Client: This site mixes greasy side chains with hydroxyls and positive charges, so a binder has to shed water without stranding polar groups. The target is a winged helix DNA-binding protein from Sphingomonas lacunae, and the binder is an 89-residue minibinder.

Target: MLARLNIDDGARIASMPDGSRTPASPFIEDHMHAPGRGFRGESDGSAVAPVSAAQVRTHIRHRRMRDDYFGPDIFADPAWDMMLDLYAARLERLRVSVSSLCIAAAVPATTALRWIKTLTESGLFERREDPHDGRRIFVALSDEATQAMHRYFHRIAADV

Starting design: PSAEEERLARLRAIRDYMQDAALSLLFFIEEKGLEGTEEGLREFERLLKKIAEEYIKNNDLTEEDKEFLRAVKKDLVRSFRDEVKRANQ

Folding the sequences together gives this model.
């Protein structure tokens, strides 16, 4: 019914709008009171114009399409799928709730929650509280992880 | 907002709350050294049930909202139980 916490499949919520992906506050771009800024002097040179959110979203869709050709439950890389989703959302200037990120991970819910915990502890993810509702928790890539994603996508775009 | 929009907002809030609570419990269970154990599973289930009951008590939920909350809780516990079983195989 609610396996993997995809409540769209098992609840009378026929198709919940993705209201969990709200626009980022104009005052909550990562440069404001962001931890770790002190050692990232090269971040100003990493504004990557060639990578668009649409390209990242297409990549995500193609990863999901593998199940149509090879069957479900063969491919699981929840860390990468979550990193892609957060990176795309960052490019779109949208915030991602824990529940939305669990859906993007495409694995059972507690498996996704454990990856969120692990990646937060490793410093790749950061939890953000909603300043207007402290009960809402959002997840973002850290500045360092975002820069690594920029370099990664730029590097693979340079490959022929 | 329409009545349907309010209904969907309540259900999203329930899902978000329970998933955030489950994440916090995963941190707690690991800190106690109980991950992968039957004791950890029992404690996760007990605490999540208590959290669900407190949410029901403290919020003005419809019967549909309560059914949804219980379904979310059940799926979270099932997911956690399956992972504990895998860890012990």
């Amino acid at each position: 019914m609610l396996a993997r916490l995809n409540i769209d499949d098992g609840a009378r919520i026929a198709s919940m709008p993705d209201g969990s992906r709200t626009p980022a506050s104009p005052f909550i771009e990562d440069h404001m009171h962001a931890p770790g800024r002190g050692f990232r002097g090269e971040s100003d040179g990493s504004a990557v114009a060639p990578v668009s959110a649409a390209q990242v979203r297409t990549h995500i869709r193609h990863r999901r399409m593998r199940d149509d050709y090879f069957g479900p439950d063969i491919f699981a890389d929840p860390a990468w799928d979550m990193m892609l989703d957060l990176y795309a959302a960052r490019l779109e200037r949208l915030r991602v709730s824990v529940s939305s990120l669990c859906i993007a991970a495409a694995v059972p819910a507690t498996t996704a929650l454990r990856w969120i915990k692990t990646l937060t502890e490793s410093g790749l993810f950061e939890r953000r509280e909603d300043p207007h509702d402290g009960r809402r928790i959002f997840v973002a890539l850290s500045d360092e992880a975002t820069q690594a994603m920029h370099r990664y996508f730029h590097r693979i775009a340079a490959d022929v | 907002p329409s009545a349907e929009e309010e209904r969907l907002a309540r259900l999203r809030a329930i899902r978000d709350y329970m998933q955030d609570a489950a994440l916090s419990l995963l941190f707690f269970i690991e800190e106690k050294g109980l991950e992968g154990t039957e004791e950890g599973l029992r404690e996760f289930e007990r605490l999540l049930k208590k959290i669900a009951e407190e949410y029901i008590k403290n919020n003005d939920l419809t019967e549909e909202d309560k059914e949804f909350l219980r379904a979310v809780k059940k799926d979270l516990v099932r997911s956690f139980r399956d992972e504990v079983k895998r860890a012990n195989q």

Consultant: Nothing here is measured in a lab; every structure and outcome is a computed prediction. The starting design has no reliable bound arrangement, so we begin without known contacts.

Client: Might mutating leucine 76 to glutamine and serine 79 to leucine, both in the binder's third helix, be expected to weaken binding?

Consultant: Yes, poorer binding is expected. This variant also lacks a reliable placement, so contacts cannot explain it. We keep the starting design.

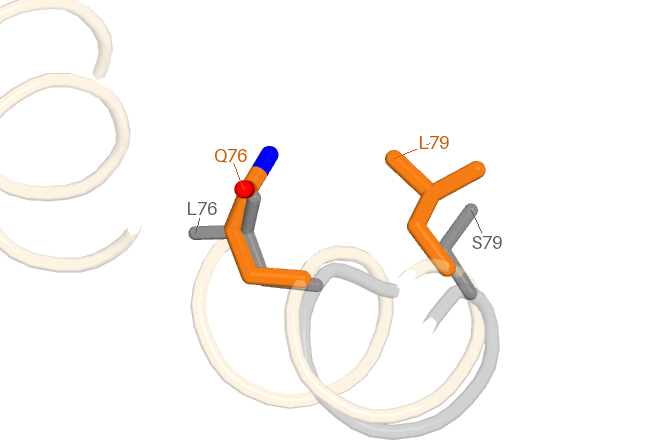
Leucine 76 to glutamine and serine 79 to leucine, with the old binder overlaid on the new pose; close-ups show old side chains gray, new ones orange and target residues blue, though none is near enough here. Each close-up shows one of several predicted models, with close polar atoms joined by dashes; the text counts only contacts that most of the models share.

Client: Should isoleucine 51 to histidine in helix 2, with arginine 70 to phenylalanine in helix 3, be considered a downgrade?

Consultant: No, a large predicted upgrade, and this becomes the working design. Neither new residue holds a steady target contact. The effect may come through the binder's own fold, but neither mutation can be credited alone.

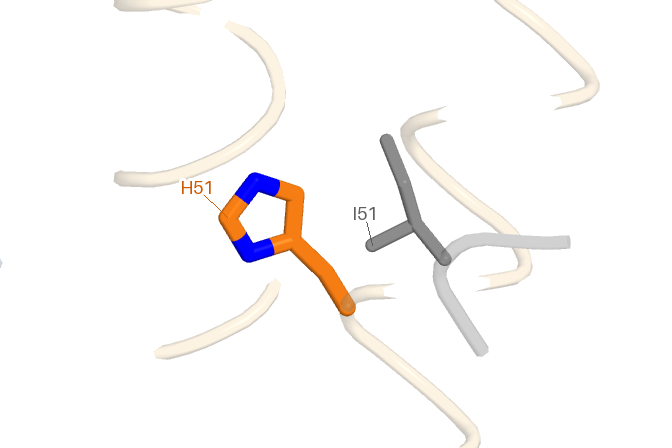
Isoleucine 51 to histidine, with no target residue close enough to draw.

Client: Binder Arg12, in helix 1, lies against target Met16 and Asp18. Gain, loss or no change from arginine 12 to lysine?

Consultant: A predicted loss. Lysine rests on target Ile13 instead, while binder Leu23 and Leu26 pick up target Leu113 and Arg114. The charge is unchanged, so arginine's reach or flat tip may matter. Arg12 stays.

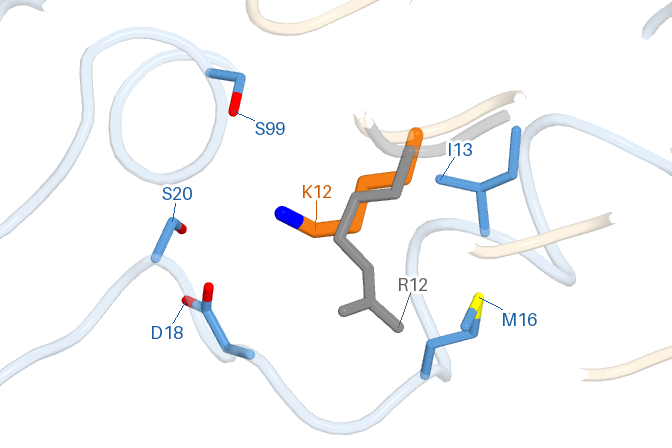
Arginine 12 to lysine, near target Ile13, Met16 and Asp18.

Client: Binder loop residue Glu35 forms a salt bridge with target Lys117, and Asp75 grazes target Thr110. Might glutamate 35 to glutamine with aspartate 75 to serine bind more poorly?

Consultant: Yes, much poorer binding is expected. Gln35 only brushes Lys117, and Ser75 brushes target Ile7. Removing two negative charges plausibly hurts against a basic site, though their shares cannot be separated.

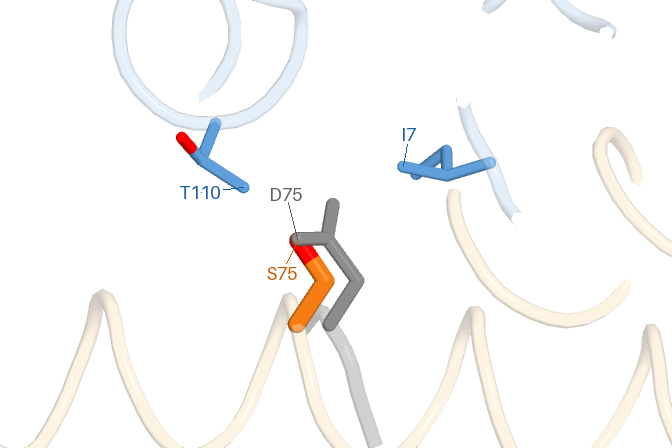
Aspartate 75 to serine, with target Ile7 and Thr110.

Client: Binder Ser79 sits against target Thr110 and hydrogen bonds to it. Is serine 79 to asparagine a downgrade?

Consultant: Yes, a large one in the prediction, with no dependable pose left. Asparagine can hydrogen bond too, but its amide may not suit the geometry that serine's hydroxyl satisfies.

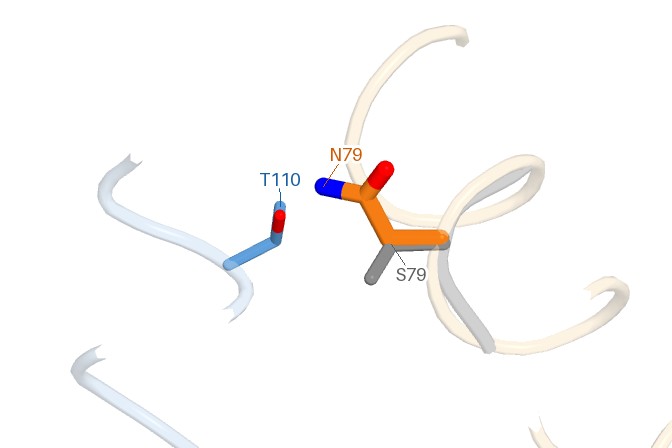
Serine 79 to asparagine, overlaid on the earlier pose beside target Thr110.

Client: In helix 1, Arg7 has no lasting target contact, while Asp16 hydrogen bonds to target Ser99. Gain, loss or no change from arginine 7 to glutamine with aspartate 16 to alanine?

Consultant: A predicted loss. Gln7 remains out of contact, Ala16 merely skims target Ser99 and Arg136, and binder Phe68 leaves target Ile13. The missing hydrogen bond is a likely cause, though not an isolated one.

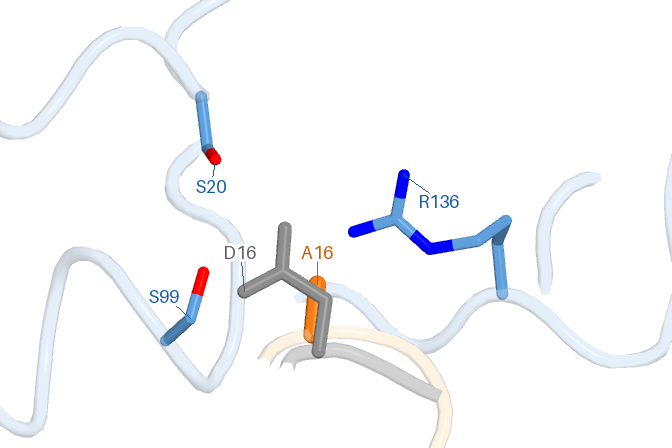
Aspartate 16 to alanine, with target Ser20, Ser99 and Arg136.

Client: Glu64, in helix 3, makes no steady contact with the target. Might glutamate 64 to aspartate weaken binding?

Consultant: Yes, far weaker binding is expected, and the pose becomes unreliable. Contacts do not explain this. Aspartate is less comfortable in helices, so the binder's fold may suffer.

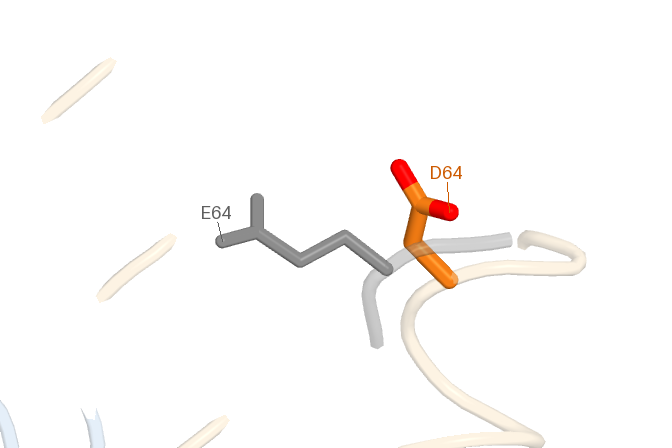
Glutamate 64 to aspartate, with no target residue close enough to draw.

Client: Gln19, in helix 1, lightly touches target Val98, Ser99, Cys102, Ala109 and Leu113. Would glutamine 19 to phenylalanine count as a downgrade?

Consultant: No, a predicted upgrade, and it joins the working design. The ring packs against target Leu2, Leu5, Ser99, Cys102, Ala109 and Leu113, probably filling a mostly nonpolar patch better than an amide does. The pose shifts: binder Arg15 gains a hydrogen bond to target Ser99 and contact with Ile103, while binder Leu26 leaves target Lys117.

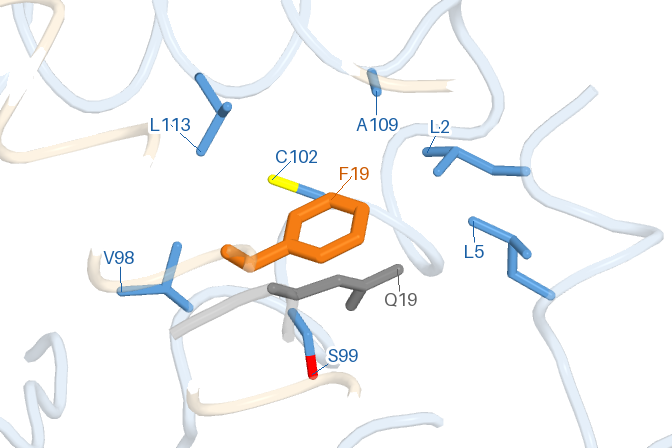
Glutamine 19 to phenylalanine, among target Leu2, Leu5, Ser99, Cys102, Ala109 and Leu113.

Client: Arg78, in helix 3, leans on target Met1. Gain, loss or no change from arginine 78 to glutamate?

Consultant: Essentially no predicted change. Glutamate holds no steady target contact, suggesting that the Met1 contact is worth little. We keep Arg78.

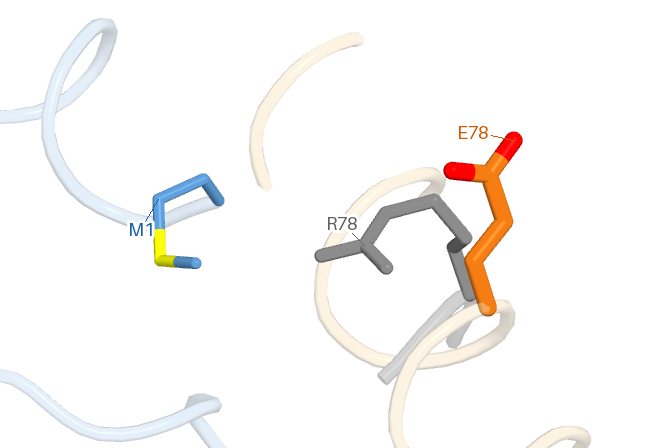
Arginine 78 to glutamate, near target Met1.

Client: Binder Asp16 now hydrogen bonds to target Ser97 and Ser99 and pairs with Arg136. Binder Asp20 rests on target Ile137 and bonds to its backbone. Might aspartate 16 to lysine with aspartate 20 to alanine bind more poorly?

Consultant: Yes, poorer binding is expected. Lys16 touches Ser97 but brings positive charge near Arg136, and Ala20 keeps the packing without the hydrogen bond. Binder Phe19 gains target Val98, but Arg15 loses its Ser99 bond and Ile103 contact. Dismantling this polar network probably explains the result, with either mutation potentially responsible.

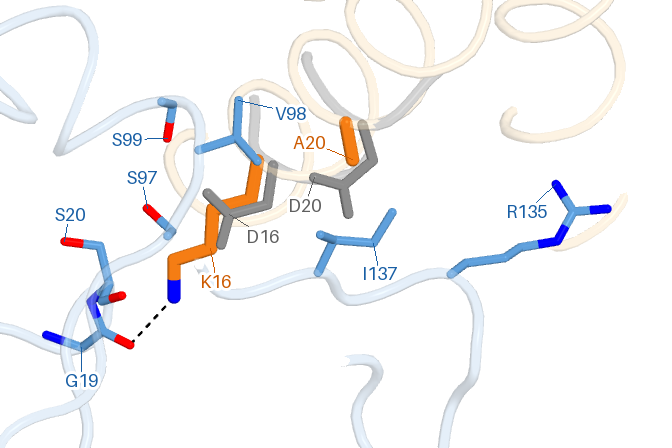
Aspartate 16 to lysine and aspartate 20 to alanine, near target Ser97, Ser99 and Ile137.

Client: Binder Phe19 covers the patch around target Cys102, Ala109 and Leu113. Should phenylalanine 19 to lysine be considered a downgrade?

Consultant: Yes, a large predicted downgrade, with no trustworthy placement. Burying a charge there is probably costly, which fits the ring also outperforming polar glutamine.

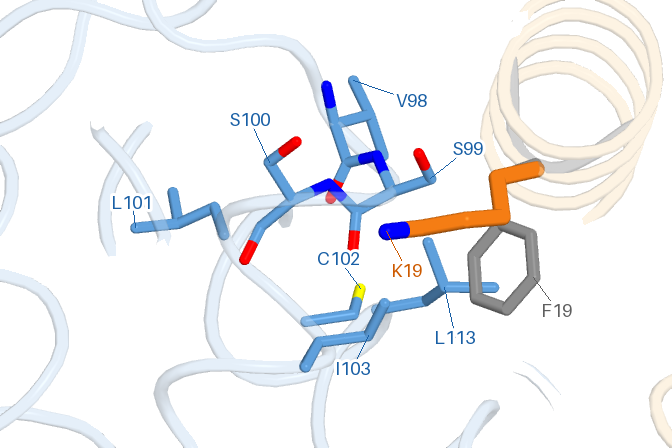
Phenylalanine 19 to lysine, overlaid on the earlier pose near target Val98, Ser99, Cys102 and Leu113.

Client: Ser24, in helix 1, just reaches target Arg127 and Ile137. Gain, loss or no change from serine 24 to arginine?

Consultant: A predicted gain, which we carry forward. Arginine hydrogen bonds to the backbone of target Gly134 and Arg135 and lies against Arg135 and Ile137. Its length probably lets it reach that loop's carbonyl oxygens, outweighing the nearby positive charge.

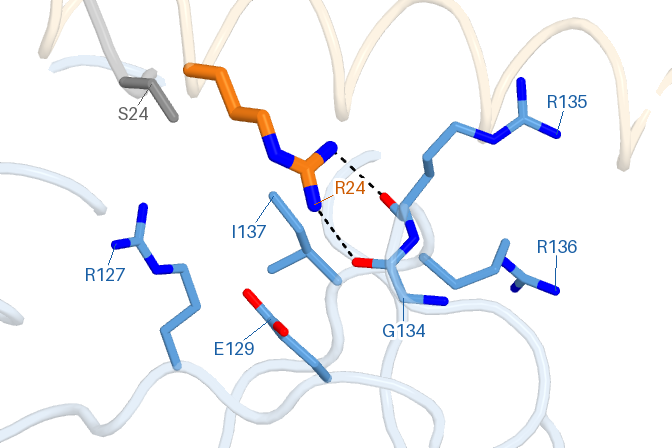
Serine 24 to arginine, with target Arg127, Gly134, Arg135 and Ile137.

Client: Binder Leu23 nestles against target Val98, Leu113, Ile116 and Ile137, and Ser79 hydrogen bonds to both the side chain and backbone of target Thr110. Might leucine 23 to phenylalanine with serine 79 to glutamate weaken binding?

Consultant: No; predicted binding is similar, so the working design stands. Phe23 keeps those neighbors and adds target Lys117. Glu79 packs against target Pro108, Ala109 and Thr110 and bonds to the backbone of the last two. Binder Phe80 loses Thr110, and Arg24 approaches the like charge of target Arg127. Both mutations may be tolerated, or one may offset the other.

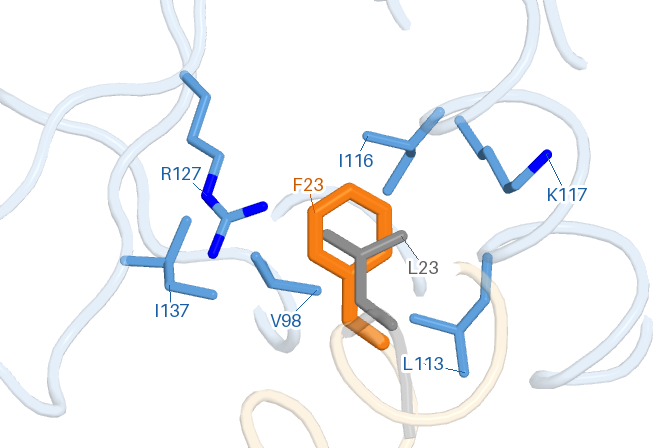
Leucine 23 to phenylalanine, among target Val98, Leu113, Ile116, Lys117 and Ile137.

Client: In helix 1, Leu8 grazes target Met16 and Ala22 grazes target Leu113. Is leucine 8 to methionine with alanine 22 to leucine a downgrade?

Consultant: Yes, a large predicted downgrade. Met8 settles on target Ile7 and Leu22 on Leu113, but binder Leu26 loses target Arg114, and Glu83 loses its packing and hydrogen bond with target Thr110. Added bulk may pry those contacts apart, though neither mutation is tested alone.

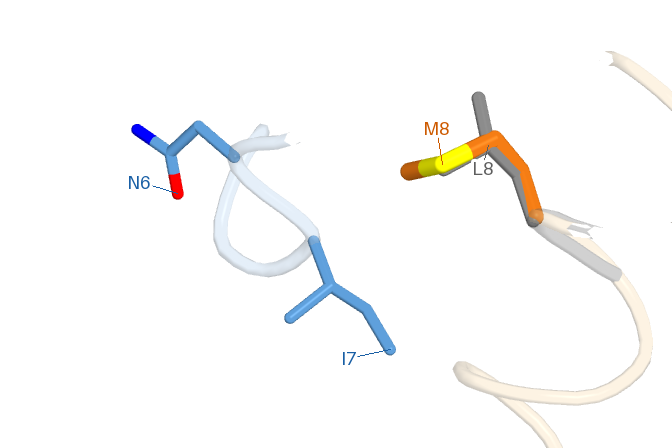
Leucine 8 to methionine near target Asn6 and Ile7, with the old binder overlaid on the new pose.

Client: Phe68, in helix 3, rests on target Ile13. Gain, loss or no change from phenylalanine 68 to glutamine?

Consultant: About no change is predicted. Glutamine only brushes target Arg4, so the ring's contact seems dispensable. Phe68 stays.

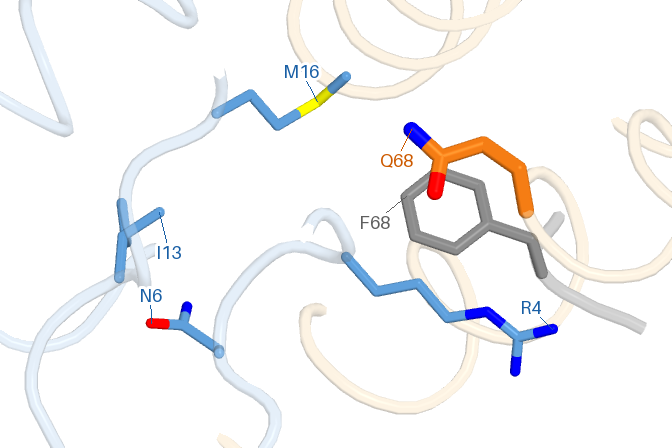
Phenylalanine 68 to glutamine, near target Arg4 and Ile13.

Client: Arg86, near the binder's C-terminus, skims target Thr111. Might arginine 86 to glutamine bind more poorly?

Consultant: No; binding should be similar in the prediction. Gln86 has no lasting contact, while binder Leu11 gains target Ile7 and binder Arg12 pairs with target Asp8. The position appears peripheral, and we keep Arg86.

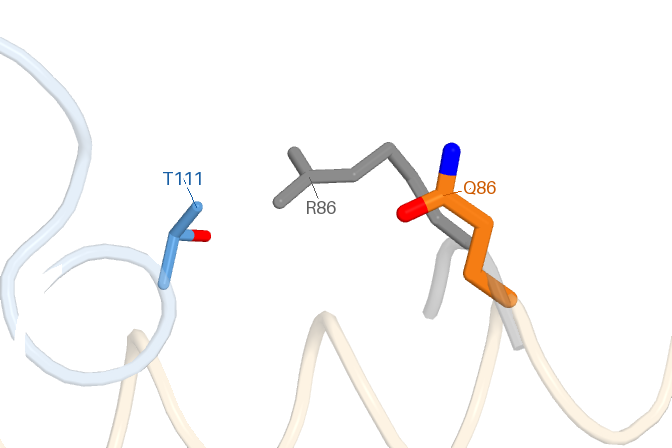
Arginine 86 to glutamine, beside target Thr111.

Client: Binder Ser79 still holds its hydrogen bonds with target Thr110. Would serine 79 to isoleucine be a downgrade?

Consultant: Yes, a large predicted one. Isoleucine packs against target Pro108 and Thr110 without those bonds. Binder Glu83 gains a bond to target Thr111, and Arg15 loses target Ile103. Well-placed hydrogen bonding seems to matter more than size here: glutamate keeps backbone bonds and is tolerated alongside Phe23, whereas asparagine apparently cannot substitute.

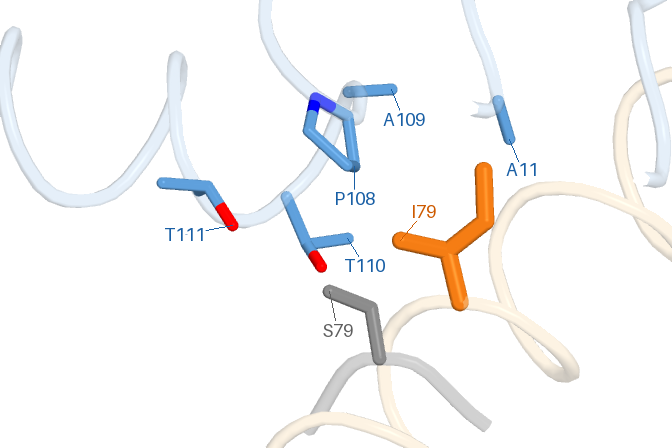
Serine 79 to isoleucine, near target Pro108, Ala109, Thr110 and Thr111.

Client: Which design comes out best overall?

Consultant: The one combining isoleucine 51 to histidine, arginine 70 to phenylalanine, glutamine 19 to phenylalanine and serine 24 to arginine. It is predicted to bind far better than the start, with a confidently modelled interface.

Final design: PSAEEERLARLRAIRDYMFDAALRLLFFIEEKGLEGTEEGLREFERLLKKHAEEYIKNNDLTEEDKEFLFAVKKDLVRSFRDEVKRANQ

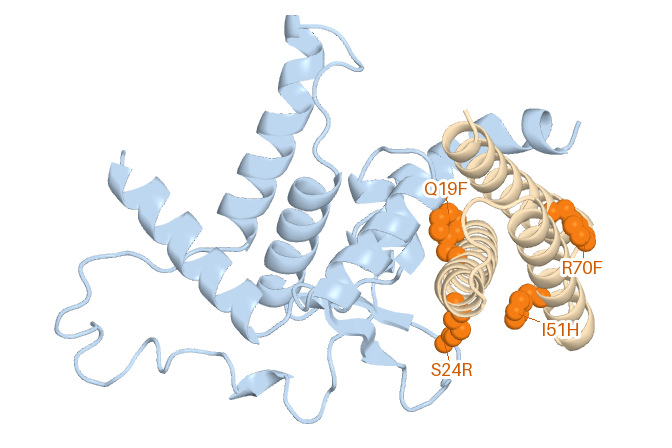
The final complex, with the target pale blue, the binder pale orange and side chains that differ from the start as orange spheres.

Client: What does this target want from a binder?

Consultant: The predictions favor a nonpolar center on helix 1, with Phe19 against target Cys102, Ala109 and Leu113, and leucine, or possibly phenylalanine, at 23 against target Val98, Leu113, Ile116 and Ile137.

Around it, they favor precisely placed polar groups. Binder Asp16 meets target Ser97, Ser99 and Arg136, Asp20 bonds to the Ile137 backbone, and Arg24 reaches the backbone of Gly134 and Arg135. Binder Ser79 and Glu83 hold target Thr110. Binder Glu30 pairs with target Lys117, and Glu35 and Glu83 with Arg114 in the final model. Support for these acids comes from paired mutations or contacts alone.

The predictions disfavor lysine at binder positions 12 or 19, asparagine or isoleucine at 79, removing the interface acids tested, and enlarging 22 together with changing 8. Positions 68, 78 and 86 look forgiving. Distance from the target does not make a position free, however: they also favor keeping Glu64 and the His51 and Phe70 pair, none of which steadily touches it.